A tryptophan sits in a loop of the target, a YdhG-like domain-containing protein from Microbacteriaceae, on a surface it shares with tyrosines, histidines and arginines. The binder is an 85-residue helical minibinder.

Target sequence: MTTETVDAYIDAAPPEVATVLRRLRETIHDALPEAGETVSYHMPTVTLSDGRRLTYYAGWKNHVALYAVYPLGGDLEEEVAPYRSGKDTLAFPLTKPVPYDLIARVLPRLVELHGARHP

Starting binder: SNNYKYASEDEVEKARVILASQLDELEELLEEAPPSIQARIERLISALEKSKVPESEEELKRLRKLLKIVKKEIKELKKILKAMQ

Co-folded model of the target and the binder:
């Protein structure tokens, strides 16, 4: 019945990664108070109130990443550009401050874009 | 003897990003699909969700094979659904 949880995922990460993942999780839910969460393909997954998957995040040895961050447009895209990595991904090295305030602004934009694709 | 070959972290991350993208695409297709096609889409989603995070090169190779199959299936499903309009 019970499968993987975000709690279990974070608890299994090395302490430095887990600290950042907990702060990222808090940032997401503070920015999107109606969002839910689950685990899809062993990654923490942020869900909308209807259960649709919005974005994913993961911890790695030397960075954390936020996935499914499609082009944001405007000034916000310029602000995230230093973190763009690969296809539709933001990567945040653990050797540098994680820009939690910037991430908090990305999340409502993702919801906005999701709504436009699924009217 | 030493038979273990650990997969590169970068290559594992790339594969998992592709998997997540395919899950997103399959979910969108599921919303459009008639019941006759929904079961096929759900089986692909299940296959992706059941795959393990690869630790070895051999496990990564198996994941890449799955992703290649699912990529082909997504292309076929898009053609079928477009034809139904």
């Amino acid at each position: 019945m019970t499968t993987e949880t975000v709690d279990a995922y974070i608890d299994a990460a090395p302490p430095e990664v887990a600290t950042v993942l907990r702060r990222l999780r808090e940032t997401i839910h503070d920015a999107l108070p109606e969002a839910g969460e689950t685990v899809s393909y062993h990654m923490p997954t942020v869900t909308l109130s209807d259960g649709r998957r919005l974005t994913y995040y993961a911890g790695w040895k030397n960075h954390v990443a936020l996935y499914a961050v499609y082009p944001l447009g405007g000034d916000l895209e310029e602000e995230v550009a230093p973190y763009r990595s690969g296809k539709d991904t933001l990567a945040f090295p653990l050797t540098k401050p994680v820009p939690y305030d910037l991430i908090a602004r990305v999340l409502p934009r993702l919801v906005e874009l999701h709504g436009a694709r699924h009217p | 003897s030493n038979n273990y070959k650990y997969a590169s972290e970068d290559e594992v991350e790339k594969a998992r990003v592709i998997l997540a993208s395919q899950l997103d695409e399959l979910e969108e297709l599921l919303e459009e699909a008639p019941p006759s096609i929904q079961a096929r889409i759900e089986r692909l989603i299940s296959a992706l969700e059941k795959s393990k995070v690869p630790e070895s090169e051999e496990e990564l190779k198996r994941l890449r094979k799955l992703l290649k199959i699912v990529k082909k299936e997504i292309k076929e499903l898009k053609k079928i659904l477009k034809a139904m309009q």

All structures and effects on binding here are computed guesses, presumably reasonable but not measured. Each candidate makes swaps in the best binder so far, called the reference.

## Candidate 1

The Arg16Lys variant shows better predicted binding. The starting design has no reliable placement on the target, whereas Lys16, in the binder's first helix, now rests against target Tyr41, Met43 and Trp60. Its slimmer tip may fit among these bulky side chains better than arginine's broad one. This becomes the reference.

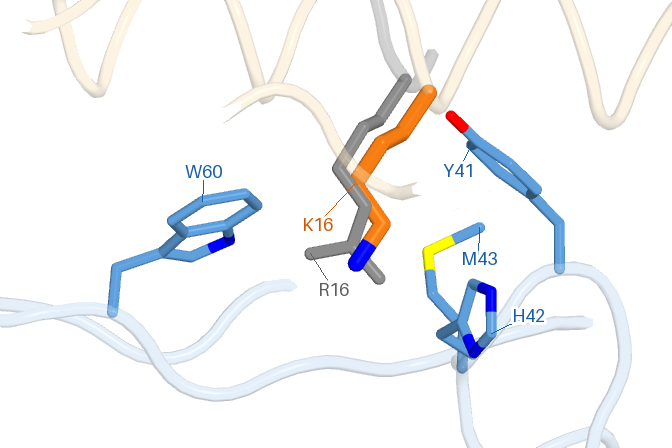
Arg16Lys beside target Tyr41, Met43 and Trp60, with the old side chain gray, the new one orange and target residues blue. Throughout, dashed lines are the polar contacts of just the one model drawn; only those that persist from model to model count as bonds in the text.

## Candidate 2

The modelled interface after Glu13Asn, Glu28Arg, Ser51Pro and Lys52Phe is plausibly far less stable. No dependable pose remains. In the reference, binder Glu13 hydrogen-bonds to target Trp60, His63 and Tyr67, a network that a shorter, neutral asparagine probably cannot keep. The other swaps may also contribute, and none is kept.

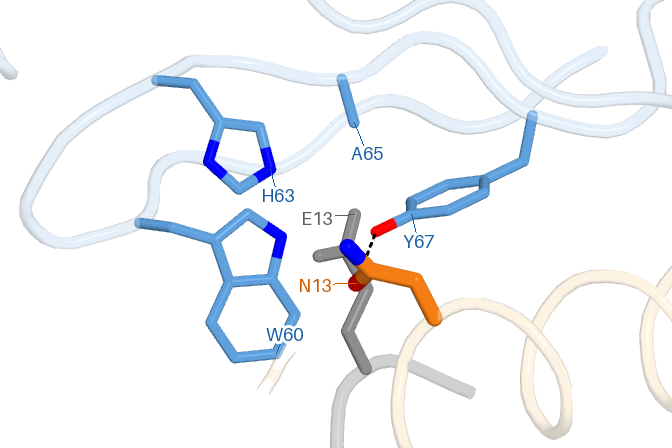
Glu13Asn with target Trp60, His63 and Tyr67.

## Candidate 3

Mutant: Asp24Ser; predicted classification: affinity-reducing. The aspartate forms a salt bridge with target Arg53 and a hydrogen bond to target Tyr56, while serine only grazes target Tyr70. Binder Glu49 picks up the arginine, apparently without making up the loss in this background. The reference stands.

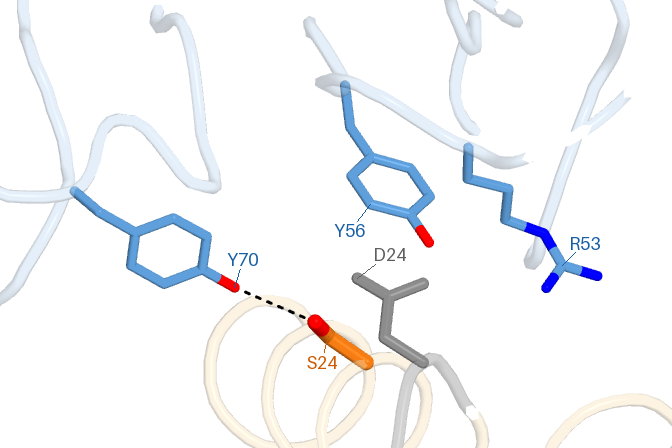
Asp24Ser with target Arg53, Tyr56 and Tyr70.

## Candidate 4

The variant with Glu49Gln and Ser51Thr shows poorer predicted binding. Binder position 49 loses its charge and its faint contact with target Arg53. Position 51, in a binder loop, trades contact with target Tyr41 for a backbone hydrogen bond to target His42. Either change could be responsible, and both are dropped.

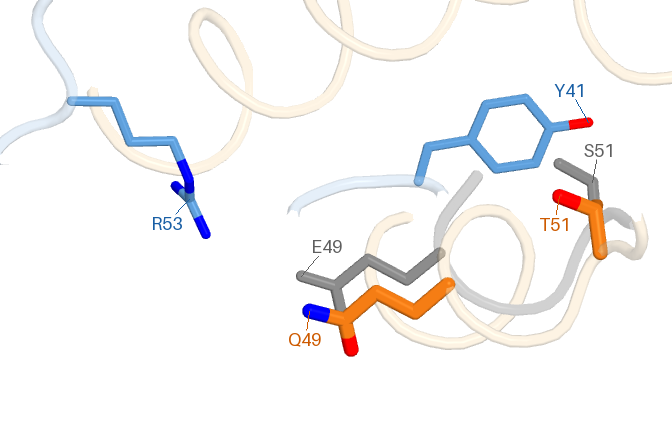
Ser51Thr and Glu49Gln with target Tyr41 and Arg53.

## Candidate 5

After Leu23Glu and Asp24Lys, the interface is predicted to be far less stable. The binder no longer settles into a clear position. Lysine puts a positive charge where aspartate paired with target Arg53, so repulsion is a likely cause, though the leucine's replacement may matter too. The reference is unchanged.

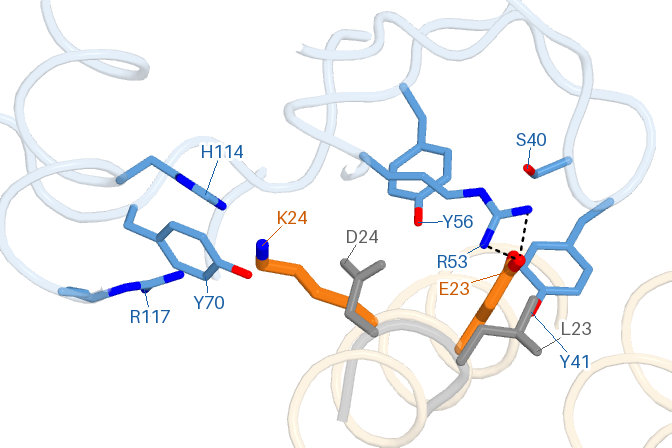
Asp24Lys and Leu23Glu with target residues including Arg53, Tyr56 and Tyr70.

## Candidate 6

Glu9Lys, Lys16Leu, Ala20Met and Ser51Ile are together computed to be affinity-reducing. The methionine reaches target Met43, Tyr56 and Tyr67, but the pose shifts. Binder Leu16 keeps only a trace of lysine's contacts, Lys9 lacks glutamate's hydrogen bond to the target Lys61 backbone, and binder Asp24 loses its salt bridge. A new bridge from binder Glu28 to target Arg117 seems too little compensation. Nothing carries forward.

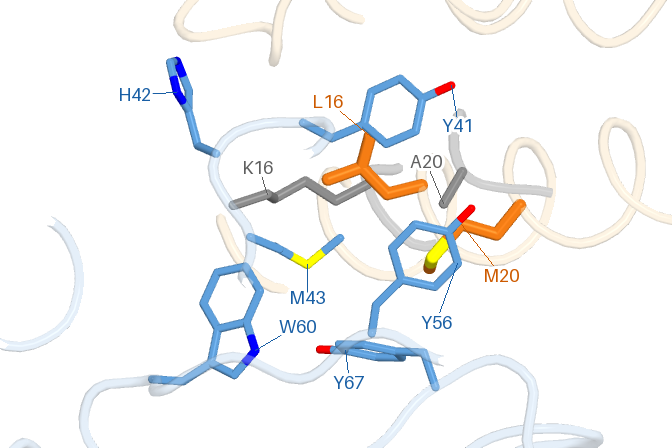
Ala20Met and Lys16Leu with target Tyr41, Met43, Tyr56, Trp60 and Tyr67.

## Candidate 7

The variant with Glu9Asp and Leu19Met shows poorer modelled binding. Aspartate still meets target Trp60 but misses the target Lys61 backbone, presumably because it is shorter. Methionine lies against target Tyr41 as leucine does, while target Arg53 switches its salt bridge from binder Asp24 to binder Glu49. Both swaps are set aside.

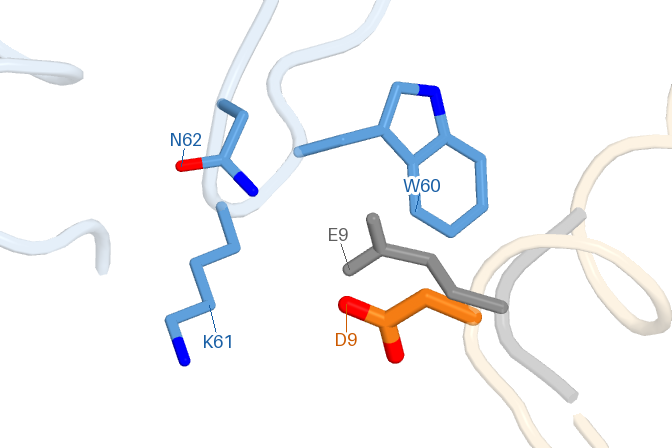
Glu9Asp with target Trp60, Lys61 and Asn62.

## Candidate 8

With Val12Leu, Glu13Lys, Leu23Tyr and Glu28Met, the interface is expected to be far less stable. No trustworthy bound arrangement emerges. Lysine cannot accept the hydrogen bonds that glutamate can take from target Trp60, His63 and Tyr67, making it a suspect, although its effect is not isolated. The reference stays.

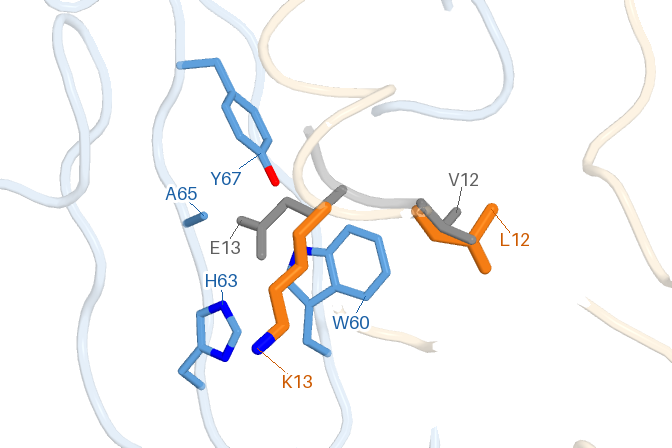
Glu13Lys and Val12Leu with target Trp60, His63 and Tyr67.

## Candidate 9

Mutant: Leu19Val, Asp24Ser, Glu27Asp and Glu28Asp; predicted classification: strongly affinity-enhancing. Binder Asp27 keeps the salt bridge with target Arg53 and adds a hydrogen bond to its backbone. Binder Asp28 turns a glancing contact with target His118 into packing and a hydrogen bond, and Val19 still meets target Tyr41.

Nearby, the binder Ala20 backbone now bonds to target Tyr56, and binder Leu23 settles against target Arg53 and Tyr56. Every new side chain is smaller, which may let the helix sit closer. Asp24Ser was unfavorable alone, so its cost appears to be removed or outweighed here. All four swaps enter the reference.

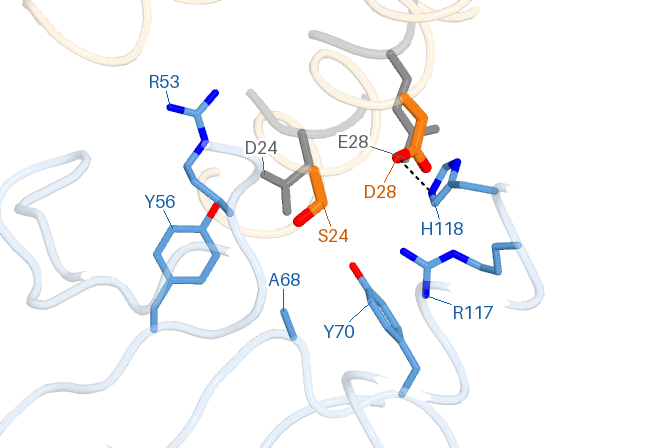
Asp24Ser and Glu28Asp with target Arg53, Tyr56, Tyr70 and His118.

## Candidate 10

The variant with Ser51Ala and Leu63Ile shows better predicted binding. Both positions only brush target Tyr41, before and after, so their own contacts do not explain the gain. Binder Lys16 acquires a hydrogen bond to the target His42 backbone, suggesting an indirect effect. Both swaps carry forward.

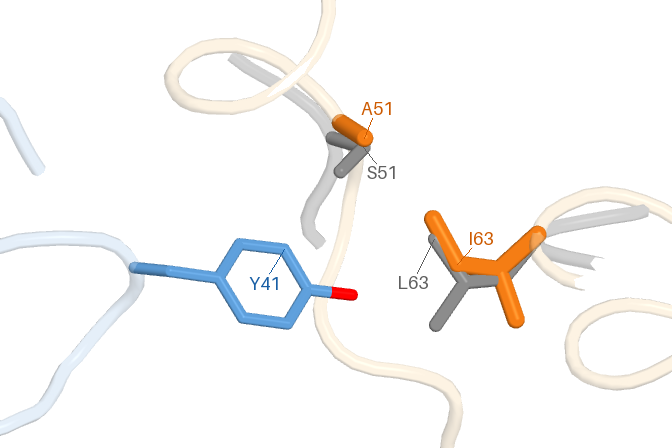
Ser51Ala and Leu63Ile with target Tyr41.

## Candidate 11

The modelled interface after Asp27Lys is plausibly far less stable. This swap alone leaves the binder without a reliable pose. The aspartate lies against target Arg52 and engages both the charge and backbone of target Arg53. Lysine likely forfeits those bonds and repels both arginines. The aspartate stays.

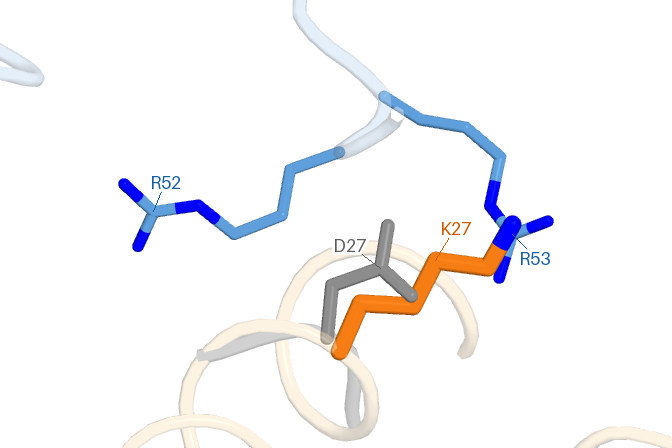
Asp27Lys, laid onto the reference's pose, with target Arg52 and Arg53.

## Candidate 12

Glu13Arg with Pro54Ile is computed to be strongly affinity-reducing. Arginine still leans on target Trp60, but the hydrogen bonds to target Trp60, His63 and Tyr67 disappear, as do those made by binder Lys16 and Ala20. These losses probably outweigh isoleucine's fuller contact with target Tyr41. Neither swap is kept.

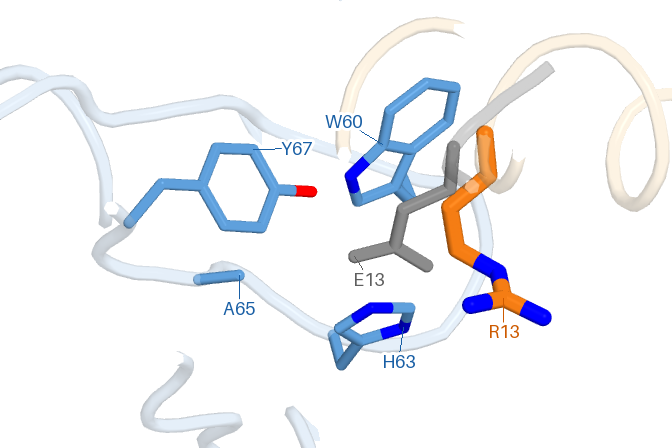
Glu13Arg with target Trp60, His63 and Tyr67.

## Candidate 13

The variant with Ala20Leu and Asp28His shows much poorer predicted binding. Leucine adds contact with target Met43 and Tyr67, yet binder Leu23 and Ser24 lose their hold on target Tyr56, as if the added bulk props the helix away. Histidine also lacks aspartate's hydrogen bond to target His118. The reference holds.

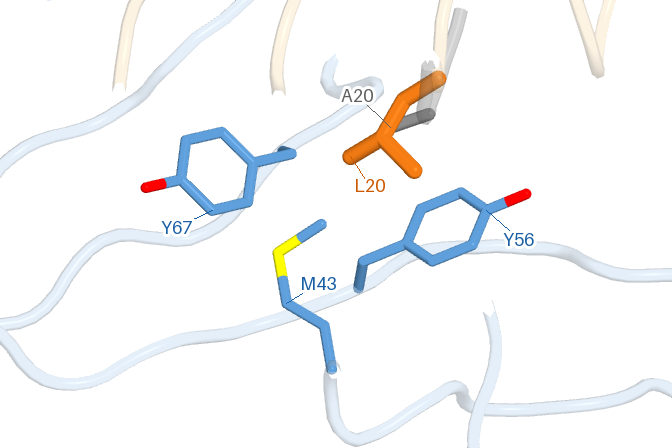
Ala20Leu with target Met43, Tyr56 and Tyr67.

## Candidate 14

After Leu23Gln and Ala51Ile, the interface is predicted to be much less stable. Glutamine hydrogen-bonds to target Tyr56 in place of leucine's nonpolar contact, and isoleucine presses against target Tyr41. However, binder Ala20 and Ser24 lose their bonds to target Tyr56, and binder Asp27 its bond to the target Arg53 backbone. The new contacts seem to disrupt a better network, and both swaps are dropped.

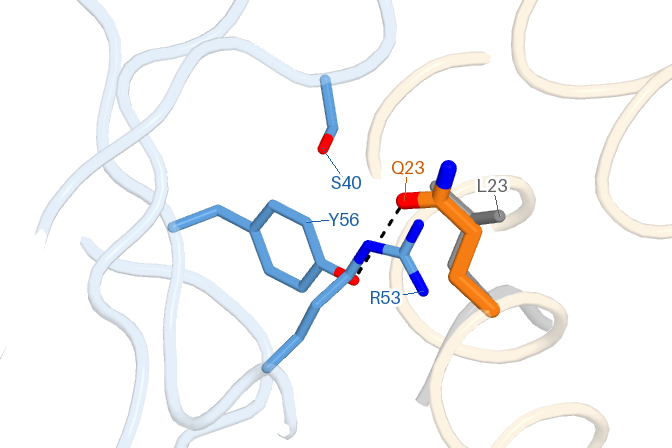
Leu23Gln with target Ser40, Arg53 and Tyr56.

## Candidate 15

Mutant: Ala20Tyr and Val53Trp; predicted classification: strongly affinity-reducing. No convincing pose survives. In the reference, the alanine already sits against target Tyr56 and the valine against target Tyr41, so there may be no room for a large ring at one or both positions. The reference remains.

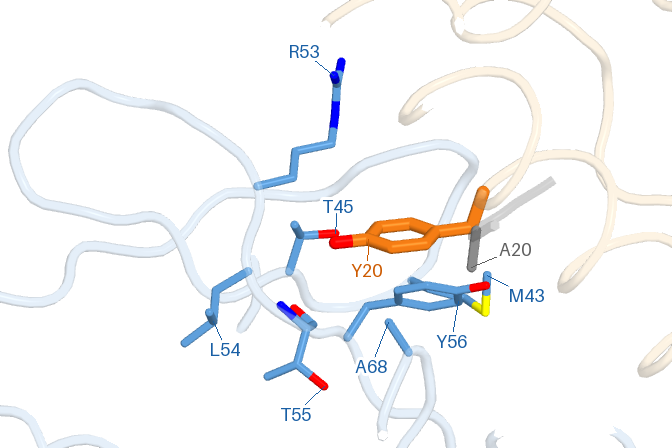
Ala20Tyr with target residues including Met43, Arg53 and Tyr56.

## Candidate 16

The Glu49Met variant shows essentially unchanged predicted binding. This position, in the binder's second helix, exchanges a salt bridge with target Arg53 for contact with target Ser40. The bridge may be dispensable because binder Asp27 already pairs with that arginine. The swap is not adopted.

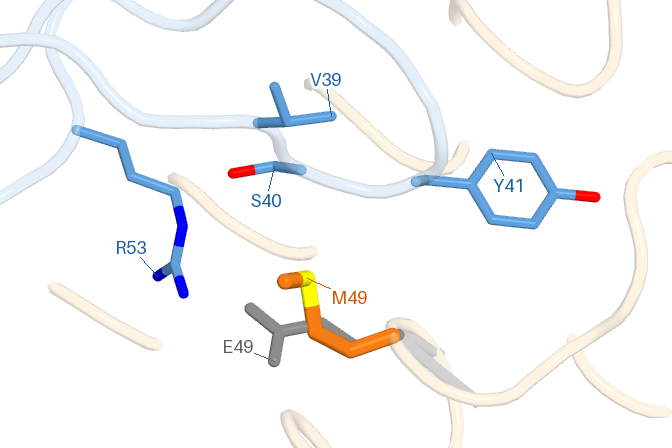
Glu49Met with target Ser40, Tyr41 and Arg53.

## What the target wants

The best design is candidate 10, predicted to bind far better than the start. It carries Arg16Lys, Leu19Val, Asp24Ser, Glu27Asp, Glu28Asp, Ser51Ala and Leu63Ile.

Final binder: SNNYKYASEDEVEKAKVIVASQLSELDDLLEEAPPSIQARIERLISALEKAKVPESEEELKRIRKLLKIVKKEIKELKKILKAMQ

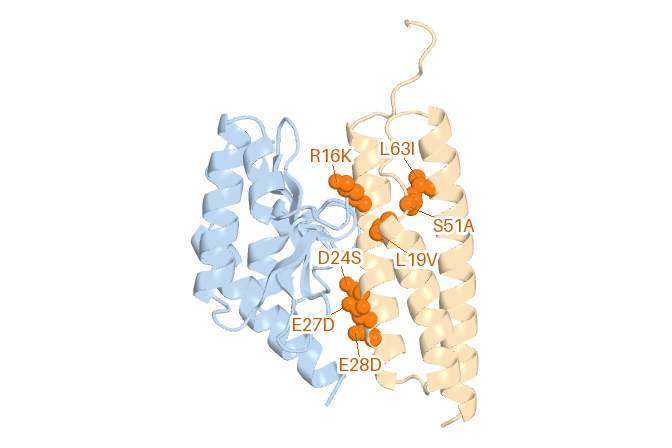
The final complex, with the target pale blue, the binder pale orange and side chains that differ from the start as orange spheres.

The predictions favor an interface carried by the binder's first helix, with acidic anchors toward both ends. Binder Glu13 bonds to target Trp60, His63 and Tyr67, while binder Asp27 and Asp28 engage target Arg53 and His118 respectively. Between these anchors they favor lysine over arginine at 16, a compact nonpolar residue at 19, and alanine at 20 with leucine at 23 against target Tyr56. Serine at 24 is supported only alongside its companion swaps. Binder Lys52 and Val53 add loop contacts with target Tyr41.

The predictions most clearly disfavor a positive charge at binder position 27. On evidence from combined swaps, they also disfavor replacing Glu13, adding bulk at 20, making 23 polar or placing lysine at 24. Larger side chains often add local contacts here while the modelled interface as a whole gets worse.